Engineer: Which surface does the binder cover? The target is a FeoA-like domain-containing protein, associated with ferrous iron transport, from a Planctomycetota bacterium, and the binder is a nanobody.

Target: MSPSEPSLATLALNHRGIVREVVGNGAAADRLRELGLTRGTSVELLRQAPFGGPMIFSLRGYQLCLRPTEAAKVLVGLSTSPQ

Starting nanobody: QVQLVESGGGLVQAGGSLRLSCAVSGRTFSVYSMGWFRQAPGKEREFVAGIDRDGRVQYVADSAKGRFTISRDNAKNSVYLQMDSLKPEDTALYYCAATRIIFLSGDGGEELYDYWGQGTQVTVSS

Predicted complex (target, then binder):
Amino acid sequence: MSPSEPSLATLALNHRGIVREVVGNGAAADRLRELGLTRGTSVELLRQAPFGGPMIFSLRGYQLCLRPTEAAKVLVGLSTSPQ
Amino acid sequence: QVQLVESGGGLVQAGGSLRLSCAVSGRTFSVYSMGWFRQAPGKEREFVAGIDRDGRVQYVADSAKGRFTISRDNAKNSVYLQMDSLKPEDTALYYCAATRIIFLSGDGGEELYDYWGQGTQVTVSS
Repeated sequence: MSPSEPSLATLALNHRGIVREVVGNGAAADRLRELGLTRGTSVELLRQAPFGGPMIFSLRGYQLCLRPTEAAKVLVGLSTSPQ
Repeated sequence: QVQLVESGGGLVQAGGSLRLSCAVSGRTFSVYSMGWFRQAPGKEREFVAGIDRDGRVQYVADSAKGRFTISRDNAKNSVYLQMDSLKPEDTALYYCAATRIIFLSGDGGEELYDYWGQGTQVTVSS
């Protein structure tokens, strides 16, 4: 994993990222993929609790709460084109 | 509007068991993640256990370590907390809460829950 690669953990408030992949294996990564964090999915950061607290994302018609360490496993590219 | 009503609390001896119930009325129960919180006298309200709309569960390891089991019954619009091996430090007012947010792990904090019951008292005597 490249430490400079953007992830959901680096998304700015009210900005969108386009999912590239979920890194890692195991139940947590599988759950993220089951929740629709798959290549091409648009995800918006709606809320960020202070002091590195939980992040609330909007995707696929629902809201998902991730800790920053969990959000860091979801790599993204920023959209530069209308979707 | 969603309404939550807890029941099943009471006075129990240390080592005993209680089953708390939370009946959910109003909007569609199946879209909600459900949580149990508790507040002991003089303490902040703390998360105990949660269950998302797909039935995946989360527990706070310190407070619910192996003694508490959360479950839900979508047909009965109800959430349950089975509490075994109760200790005096489990004495608290227990609240059921609901949110449309899905959590991967942890509780997300009480500020993320939109609907709350009035609570049911659990008192564990030594």

Analyst: It covers a patch where target helices, carrying R31, L32, L35 and E70, meet a strand running from Y62 to L66, followed by the loop residue R67. The binder's CDR3 pairs with that strand, backbone to backbone, while CDR2 lies near R31. Numbering is sequential along each chain, with no antibody scheme. Every structure and binding outcome here is computed, not measured.

Engineer: What does G106->D do in the binder's CDR3?

Analyst: Computed binding stays about level. The glycine only grazes target R67, whereas aspartate forms a salt bridge with it, perhaps offset by the cost of taking both charges out of water. The starting design remains the parent sequence.

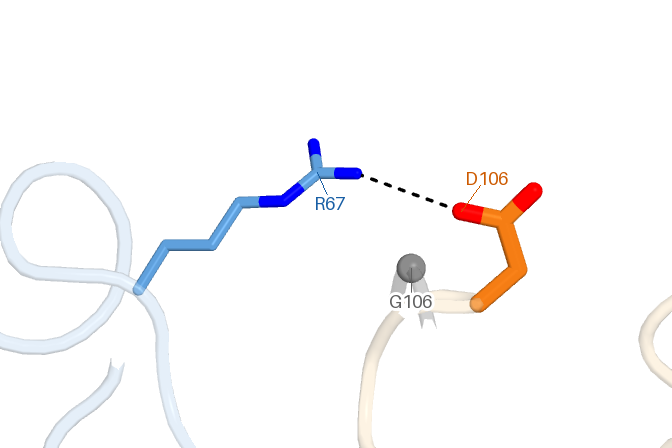
G106->D beside target R67, with the old side chain in gray, the new one in orange and target residues in blue. In every panel, a dashed line is a polar contact in that particular model; a bond that most other predictions lack is treated as absent in the text.

Engineer: What about S105->Y, G106->Q and L112->D together?

Analyst: Computed binding goes down sharply. In the parent sequence, S105 hydrogen-bonds to target R67 and E70. The mutant cannot be placed reliably on the target, so its contacts are unknown, and the edits are dropped.

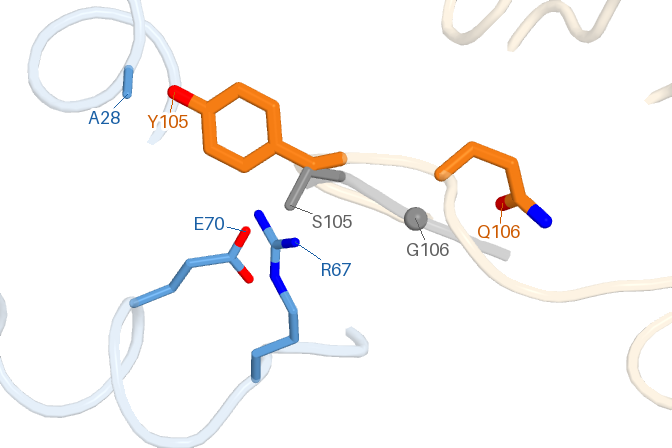
S105->Y and G106->Q with target A28, R67 and E70.

Engineer: And Q58->F in CDR2 with G106->W?

Analyst: Computed binding goes up. Tryptophan rests against target P54, a natural partner for an aromatic ring, although binder L104 loses its backbone hydrogen bond to target C65. Position 58 makes no consistent contact either way. The edits' shares cannot be separated, and both enter the parent sequence.

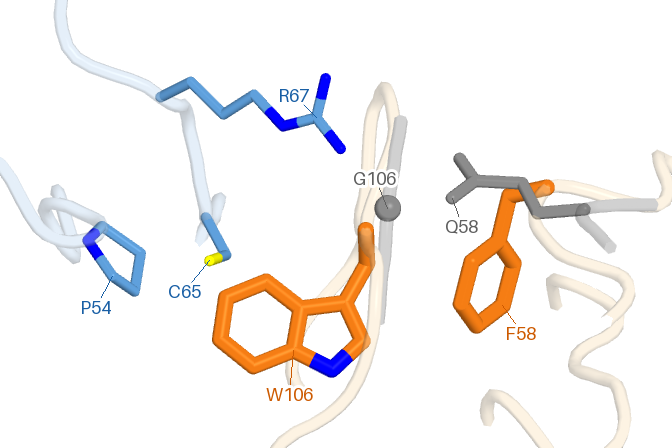
G106->W and Q58->F with target P54, C65 and R67.

Engineer: How do L104->F, D107->S and Y113->F fare?

Analyst: With these, computed binding goes up. F104 keeps leucine's contacts with target R31, L32, L66 and E70, reaches A28 and L35, and restores the backbone bond to C65. The ring plausibly fills this largely hydrophobic pocket better. S107 trades a salt bridge with R67 for close contact with P54 and R67, while position 113 has no lasting contact. All three are carried forward, with the credit undivided.

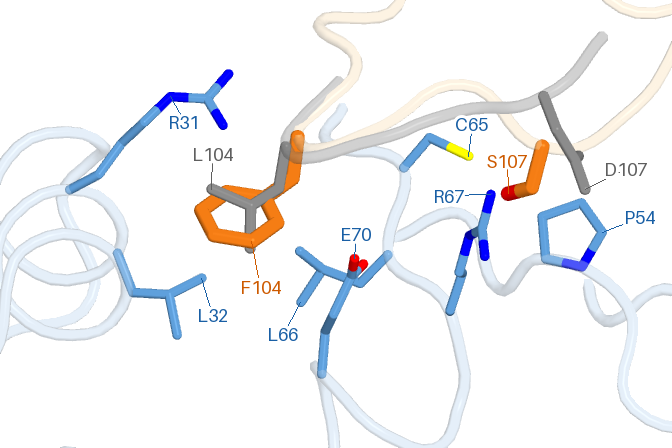
L104->F and D107->S with target R31, L32, P54, C65, L66, R67 and E70.

Engineer: What comes of R56->D, I102->L and E111->D?

Analyst: Computed binding goes down. D56 and D111 gain salt bridges with target R31 and R47, and L102 keeps isoleucine's contacts. However, D56 lies near the equally negative target E34, binder I101 leaves target I56, and S105 loses its bond to R67. The parent sequence stands.

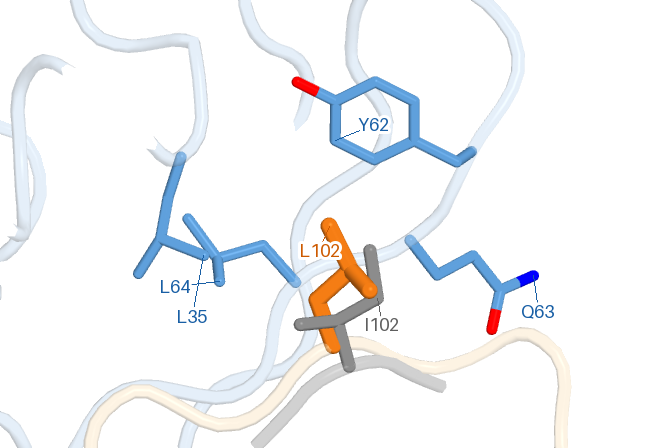
I102->L with target L35, Y62, Q63 and L64.

Engineer: And R56->K alone?

Analyst: This edit sends computed binding down. Either residue puts a positive charge against target R31, but the mutant loses the contact between binder I101 and target Q63. Arginine stays, perhaps because its flat end suits a neighbouring arginine better.

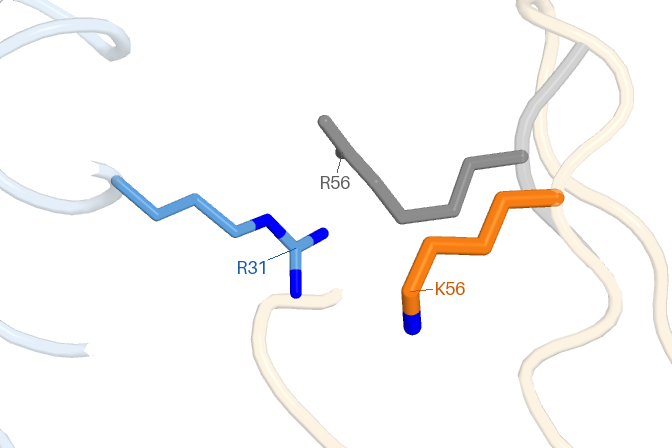
R56->K beside target R31.

Engineer: What happens with F104->L, W106->I and L112->I?

Analyst: Computed binding goes down a long way. L104 gives up target A28, L35 and the backbone bond to C65. Position 106 retains the backbone bond to R67 that it has in the parent sequence, but S105 and S107 lose R67. Position 112 remains marginal. A less filled pocket may contribute, and nothing is kept.

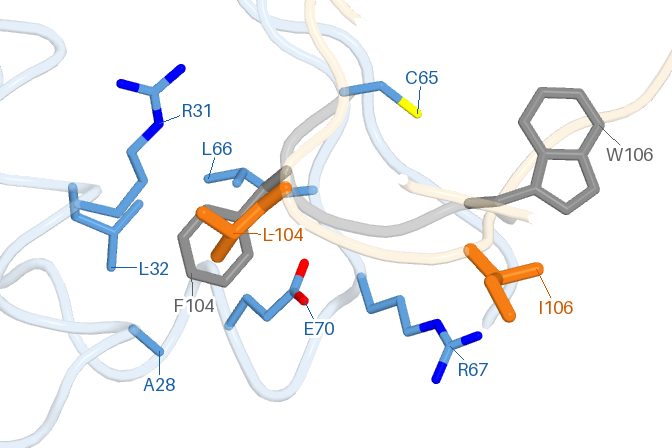
F104->L and W106->I with target A28, R31, L32, C65, L66, R67 and E70.

Engineer: What does S107->K do?

Analyst: Down goes computed binding, so serine stays. Lysine still touches target R67 but loses P54. A long, positive side chain probably fits poorly beside that arginine.

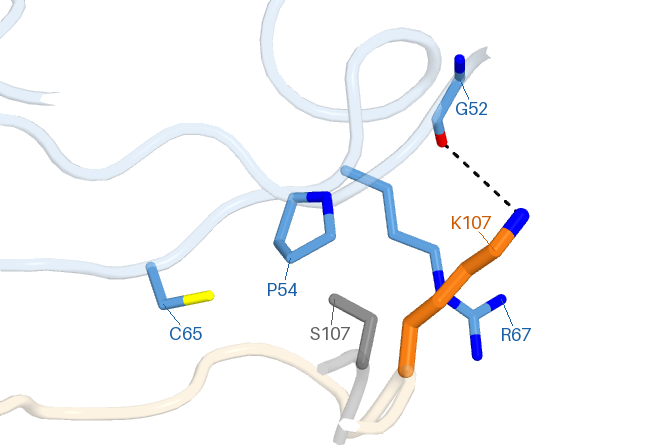
S107->K with target G52, P54, C65 and R67.

Engineer: And D52->N in CDR2?

Analyst: Computed binding goes up, and N52 joins the parent sequence. D52 forms a salt bridge with target R31 in the starting design, but by this stage neither it nor asparagine contacts the target consistently. The contacts do not explain the gain.

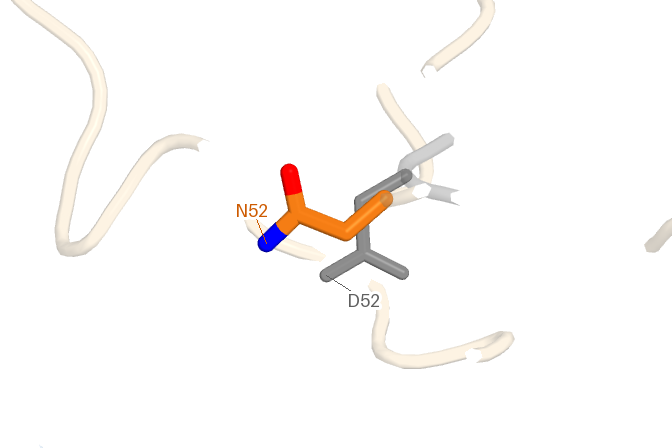
D52->N, with no target residue near enough to be drawn.

Engineer: How about F103->L, W106->Y and G108->V?

Analyst: For this mutant, computed binding goes down steeply. L103 still touches target C65, but Y106 only brushes R67, without the backbone bond. Position 108 shifts its faint contact from P54 to C65. The loop may sit less well, and the parent sequence is unchanged.

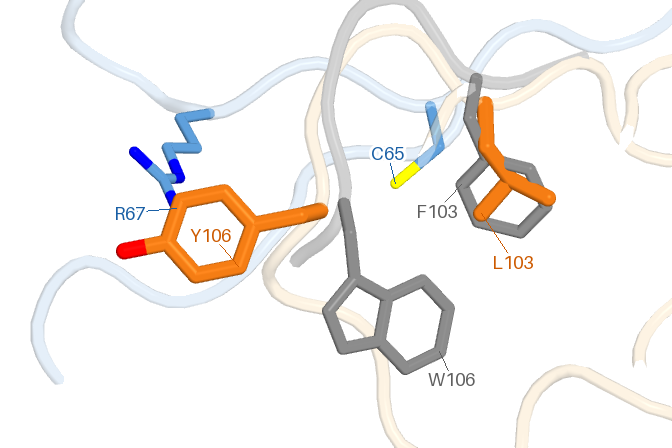
F103->L and W106->Y with target C65 and R67.

Engineer: What about I101->M?

Analyst: That takes computed binding far down. Isoleucine lies against target I56, Q63 and C65, while methionine holds only I56. Isoleucine's compact shape, branched close to the backbone, seems to suit this strand surface, and it stays.

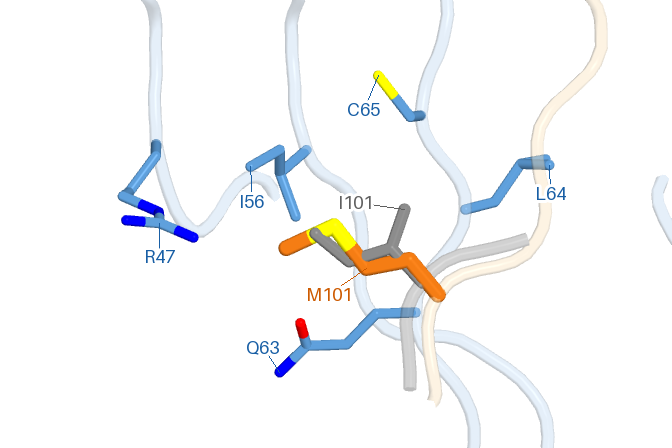
I101->M with target R47, I56, Q63, L64 and C65.

Engineer: And I102->F?

Analyst: Computed binding goes up, and the parent sequence takes F102. The ring keeps target Y62 and L64 and the backbone bonds to Q63 and C65, while also reaching L35 on the helix. Binder R53 now touches Y62, though S105 loses R67. Better hydrophobic filling between helix and strand is a likely reason.

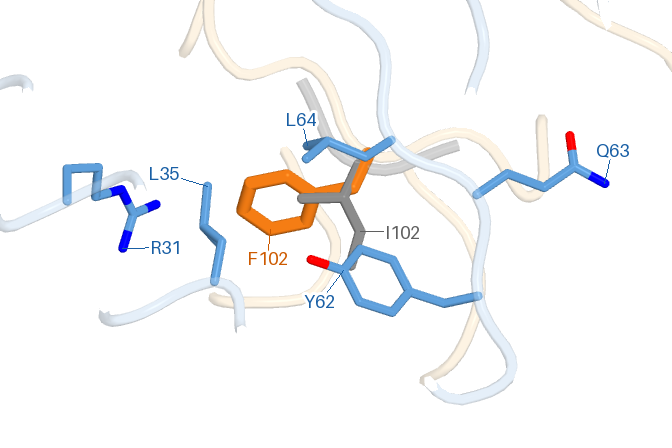
I102->F with target R31, L35, Y62, Q63 and L64.

Engineer: What follows from F104->V with S107->N?

Analyst: Computed binding goes down heavily. Valine keeps target C65, L66 and E70 but loses A28, R31, L32 and L35, presumably being too short. N107 and S105 both gain contact with R67, which does not make up the difference. Neither edit is kept.

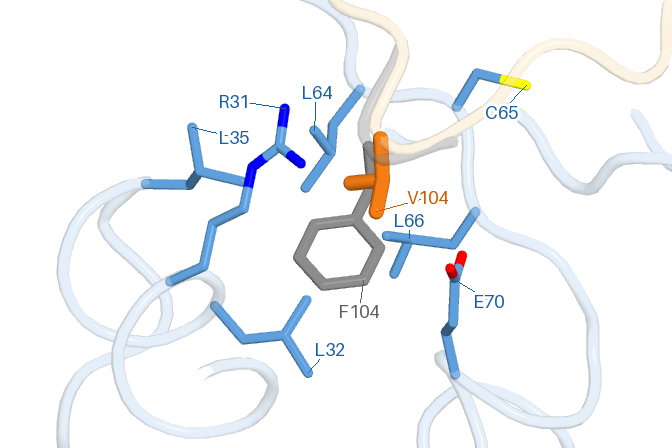
F104->V with target R31, L32, L35, L64, C65, L66 and E70.

Engineer: And F104->L, S105->G and S107->I?

Analyst: They bring computed binding far down and are discarded. L104 loses target A28, R31 and the backbone bond to C65. Glycine has no hydroxyl to offer E70, while I107 adds contact with R67. Either the pocket or the missing hydroxyl could matter.

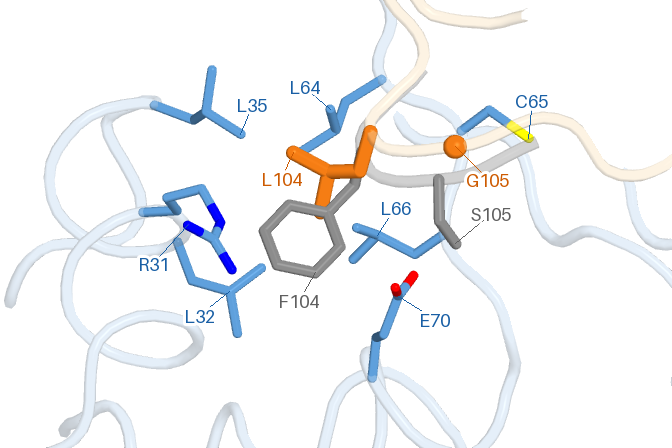
F104->L and S105->G with target R31, L32, L35, L64, C65, L66 and E70.

Engineer: How does F102->Y with F104->V fare?

Analyst: Computed binding goes down by a wide margin, so both phenylalanines stay. Y102 retains the ring's contacts and hydrogen-bonds to target R31, and S105 regains R67. But V104 again falls short of the A28 to L35 helix, and binder R53 leaves target Y62. Tyrosine cannot be judged separately here.

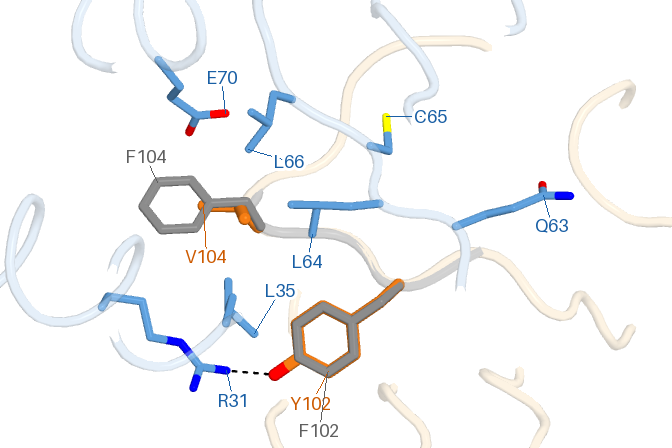
F104->V and F102->Y with target R31, L35, Q63, L64, C65, L66 and E70.

Engineer: What about D54->Y with I101->L?

Analyst: Here computed binding goes down markedly, and both edits are dropped. L101 keeps target I56 but exchanges C65 for Q63, and binder R53 loses Y62. Binder position 54 has no regular contact in either form. The result fits a preference for isoleucine at 101 without proving it.

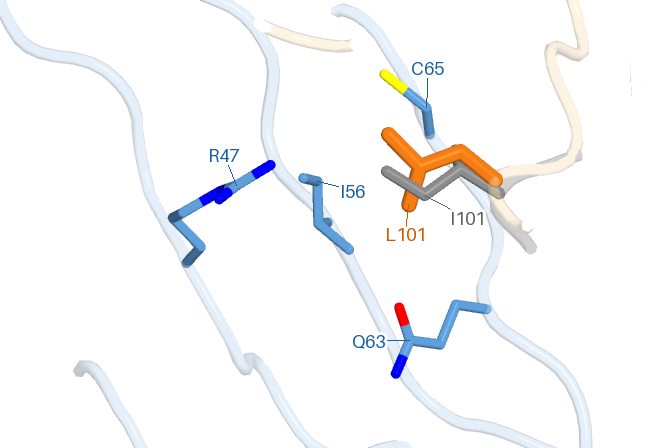
I101->L with target R47, I56, Q63 and C65.

Engineer: And F102->I with F104->P?

Analyst: Computed binding goes down drastically. I102 loses target L35. Proline touches L32, L35, L64 and L66 but loses A28, R31 and E70, and it has no backbone NH to donate to C65. S105 regains R67, while R53 leaves Y62. The parent sequence holds.

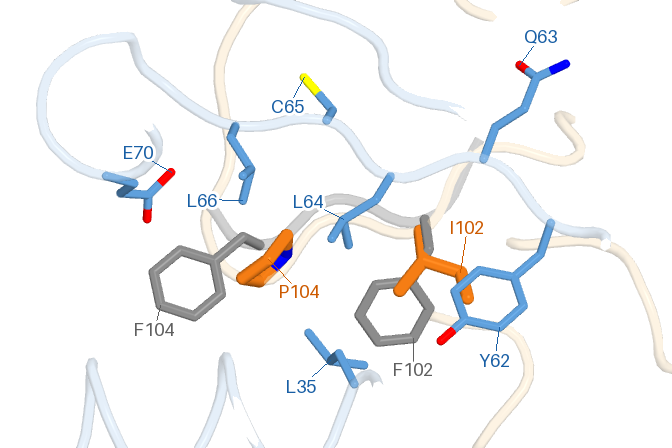
F104->P and F102->I with target L35, Y62, Q63, L64, C65, L66 and E70.

Engineer: What does S105->K do?

Analyst: With lysine, computed binding goes down, so serine remains. The hydrogen bond to target E70 disappears, the new positive charge sits near R67, and W106 loses its backbone bond to that arginine. Repulsion may be displacing the loop.

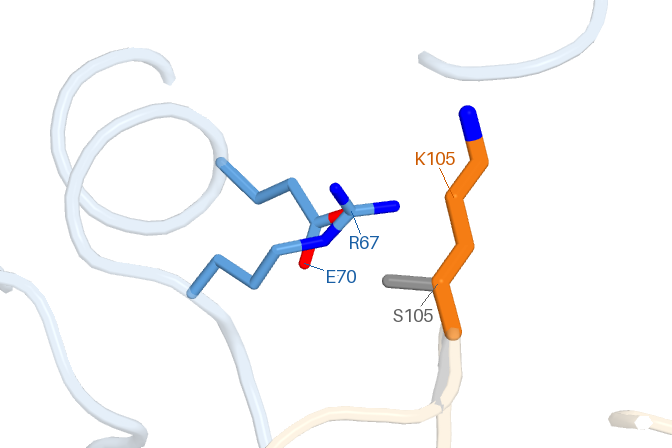
S105->K with target R67 and E70.

Engineer: And F102->L with W106->F?

Analyst: Computed binding goes down greatly, and neither edit is kept. L102 retains target Y62 and its backbone bonds but loses L35 and L64, while binder R53 leaves Y62. F106 preserves the backbone bond to R67. The visible losses lie around 102, though either edit may contribute.

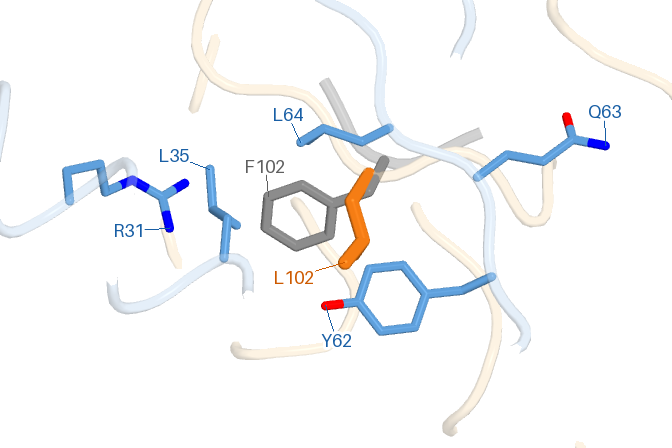
F102->L with target R31, L35, Y62, Q63 and L64.

Engineer: Which design comes out best overall?

Analyst: The parent sequence carrying D52->N, Q58->F, I102->F, L104->F, G106->W, D107->S and Y113->F. Its computed binding is far above the start, and its interface is predicted with confidence.

Final nanobody: QVQLVESGGGLVQAGGSLRLSCAVSGRTFSVYSMGWFRQAPGKEREFVAGINRDGRVFYVADSAKGRFTISRDNAKNSVYLQMDSLKPEDTALYYCAATRIFFFSWSGGEELFDYWGQGTQVTVSS

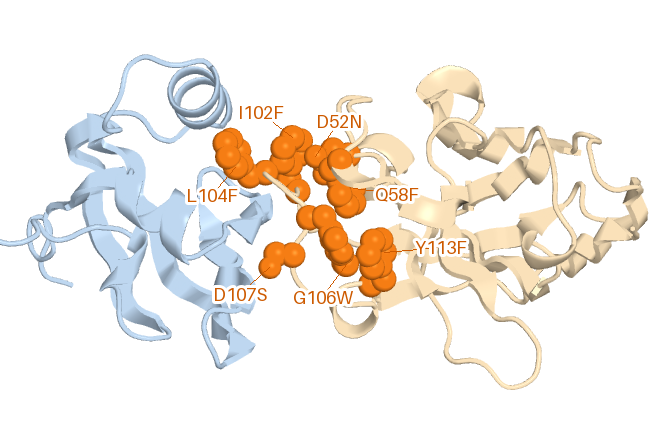
The whole final complex, with the target in pale blue, the binder in pale orange and side chains that differ from the start as orange spheres.

Engineer: So what does this target want from a binder?

Analyst: The predictions favor a CDR3 that pairs its backbone with target Q63 and C65 and presents large hydrophobic rings. Binder F102 covers L35, Y62 and L64, while F104 fills the pocket lined by A28, R31, L32, L35, L66 and E70. Isoleucine is preferred at 101, against I56 and C65, with F103 also on C65. Beyond these, they favor a small hydroxyl at 105 for E70, serine at 107 by P54, and tryptophan at 106, although that edit never appears alone. In CDR2 they prefer arginine at 56 and, for unclear reasons, asparagine at 52.

They argue against smaller side chains at 102 and 104, methionine at 101, and lysine at 105 or 107 near target R67. No mutant that adds a salt bridge raises computed binding, so the predictions favor hydrophobic fit and intact backbone pairing over extra charge pairs.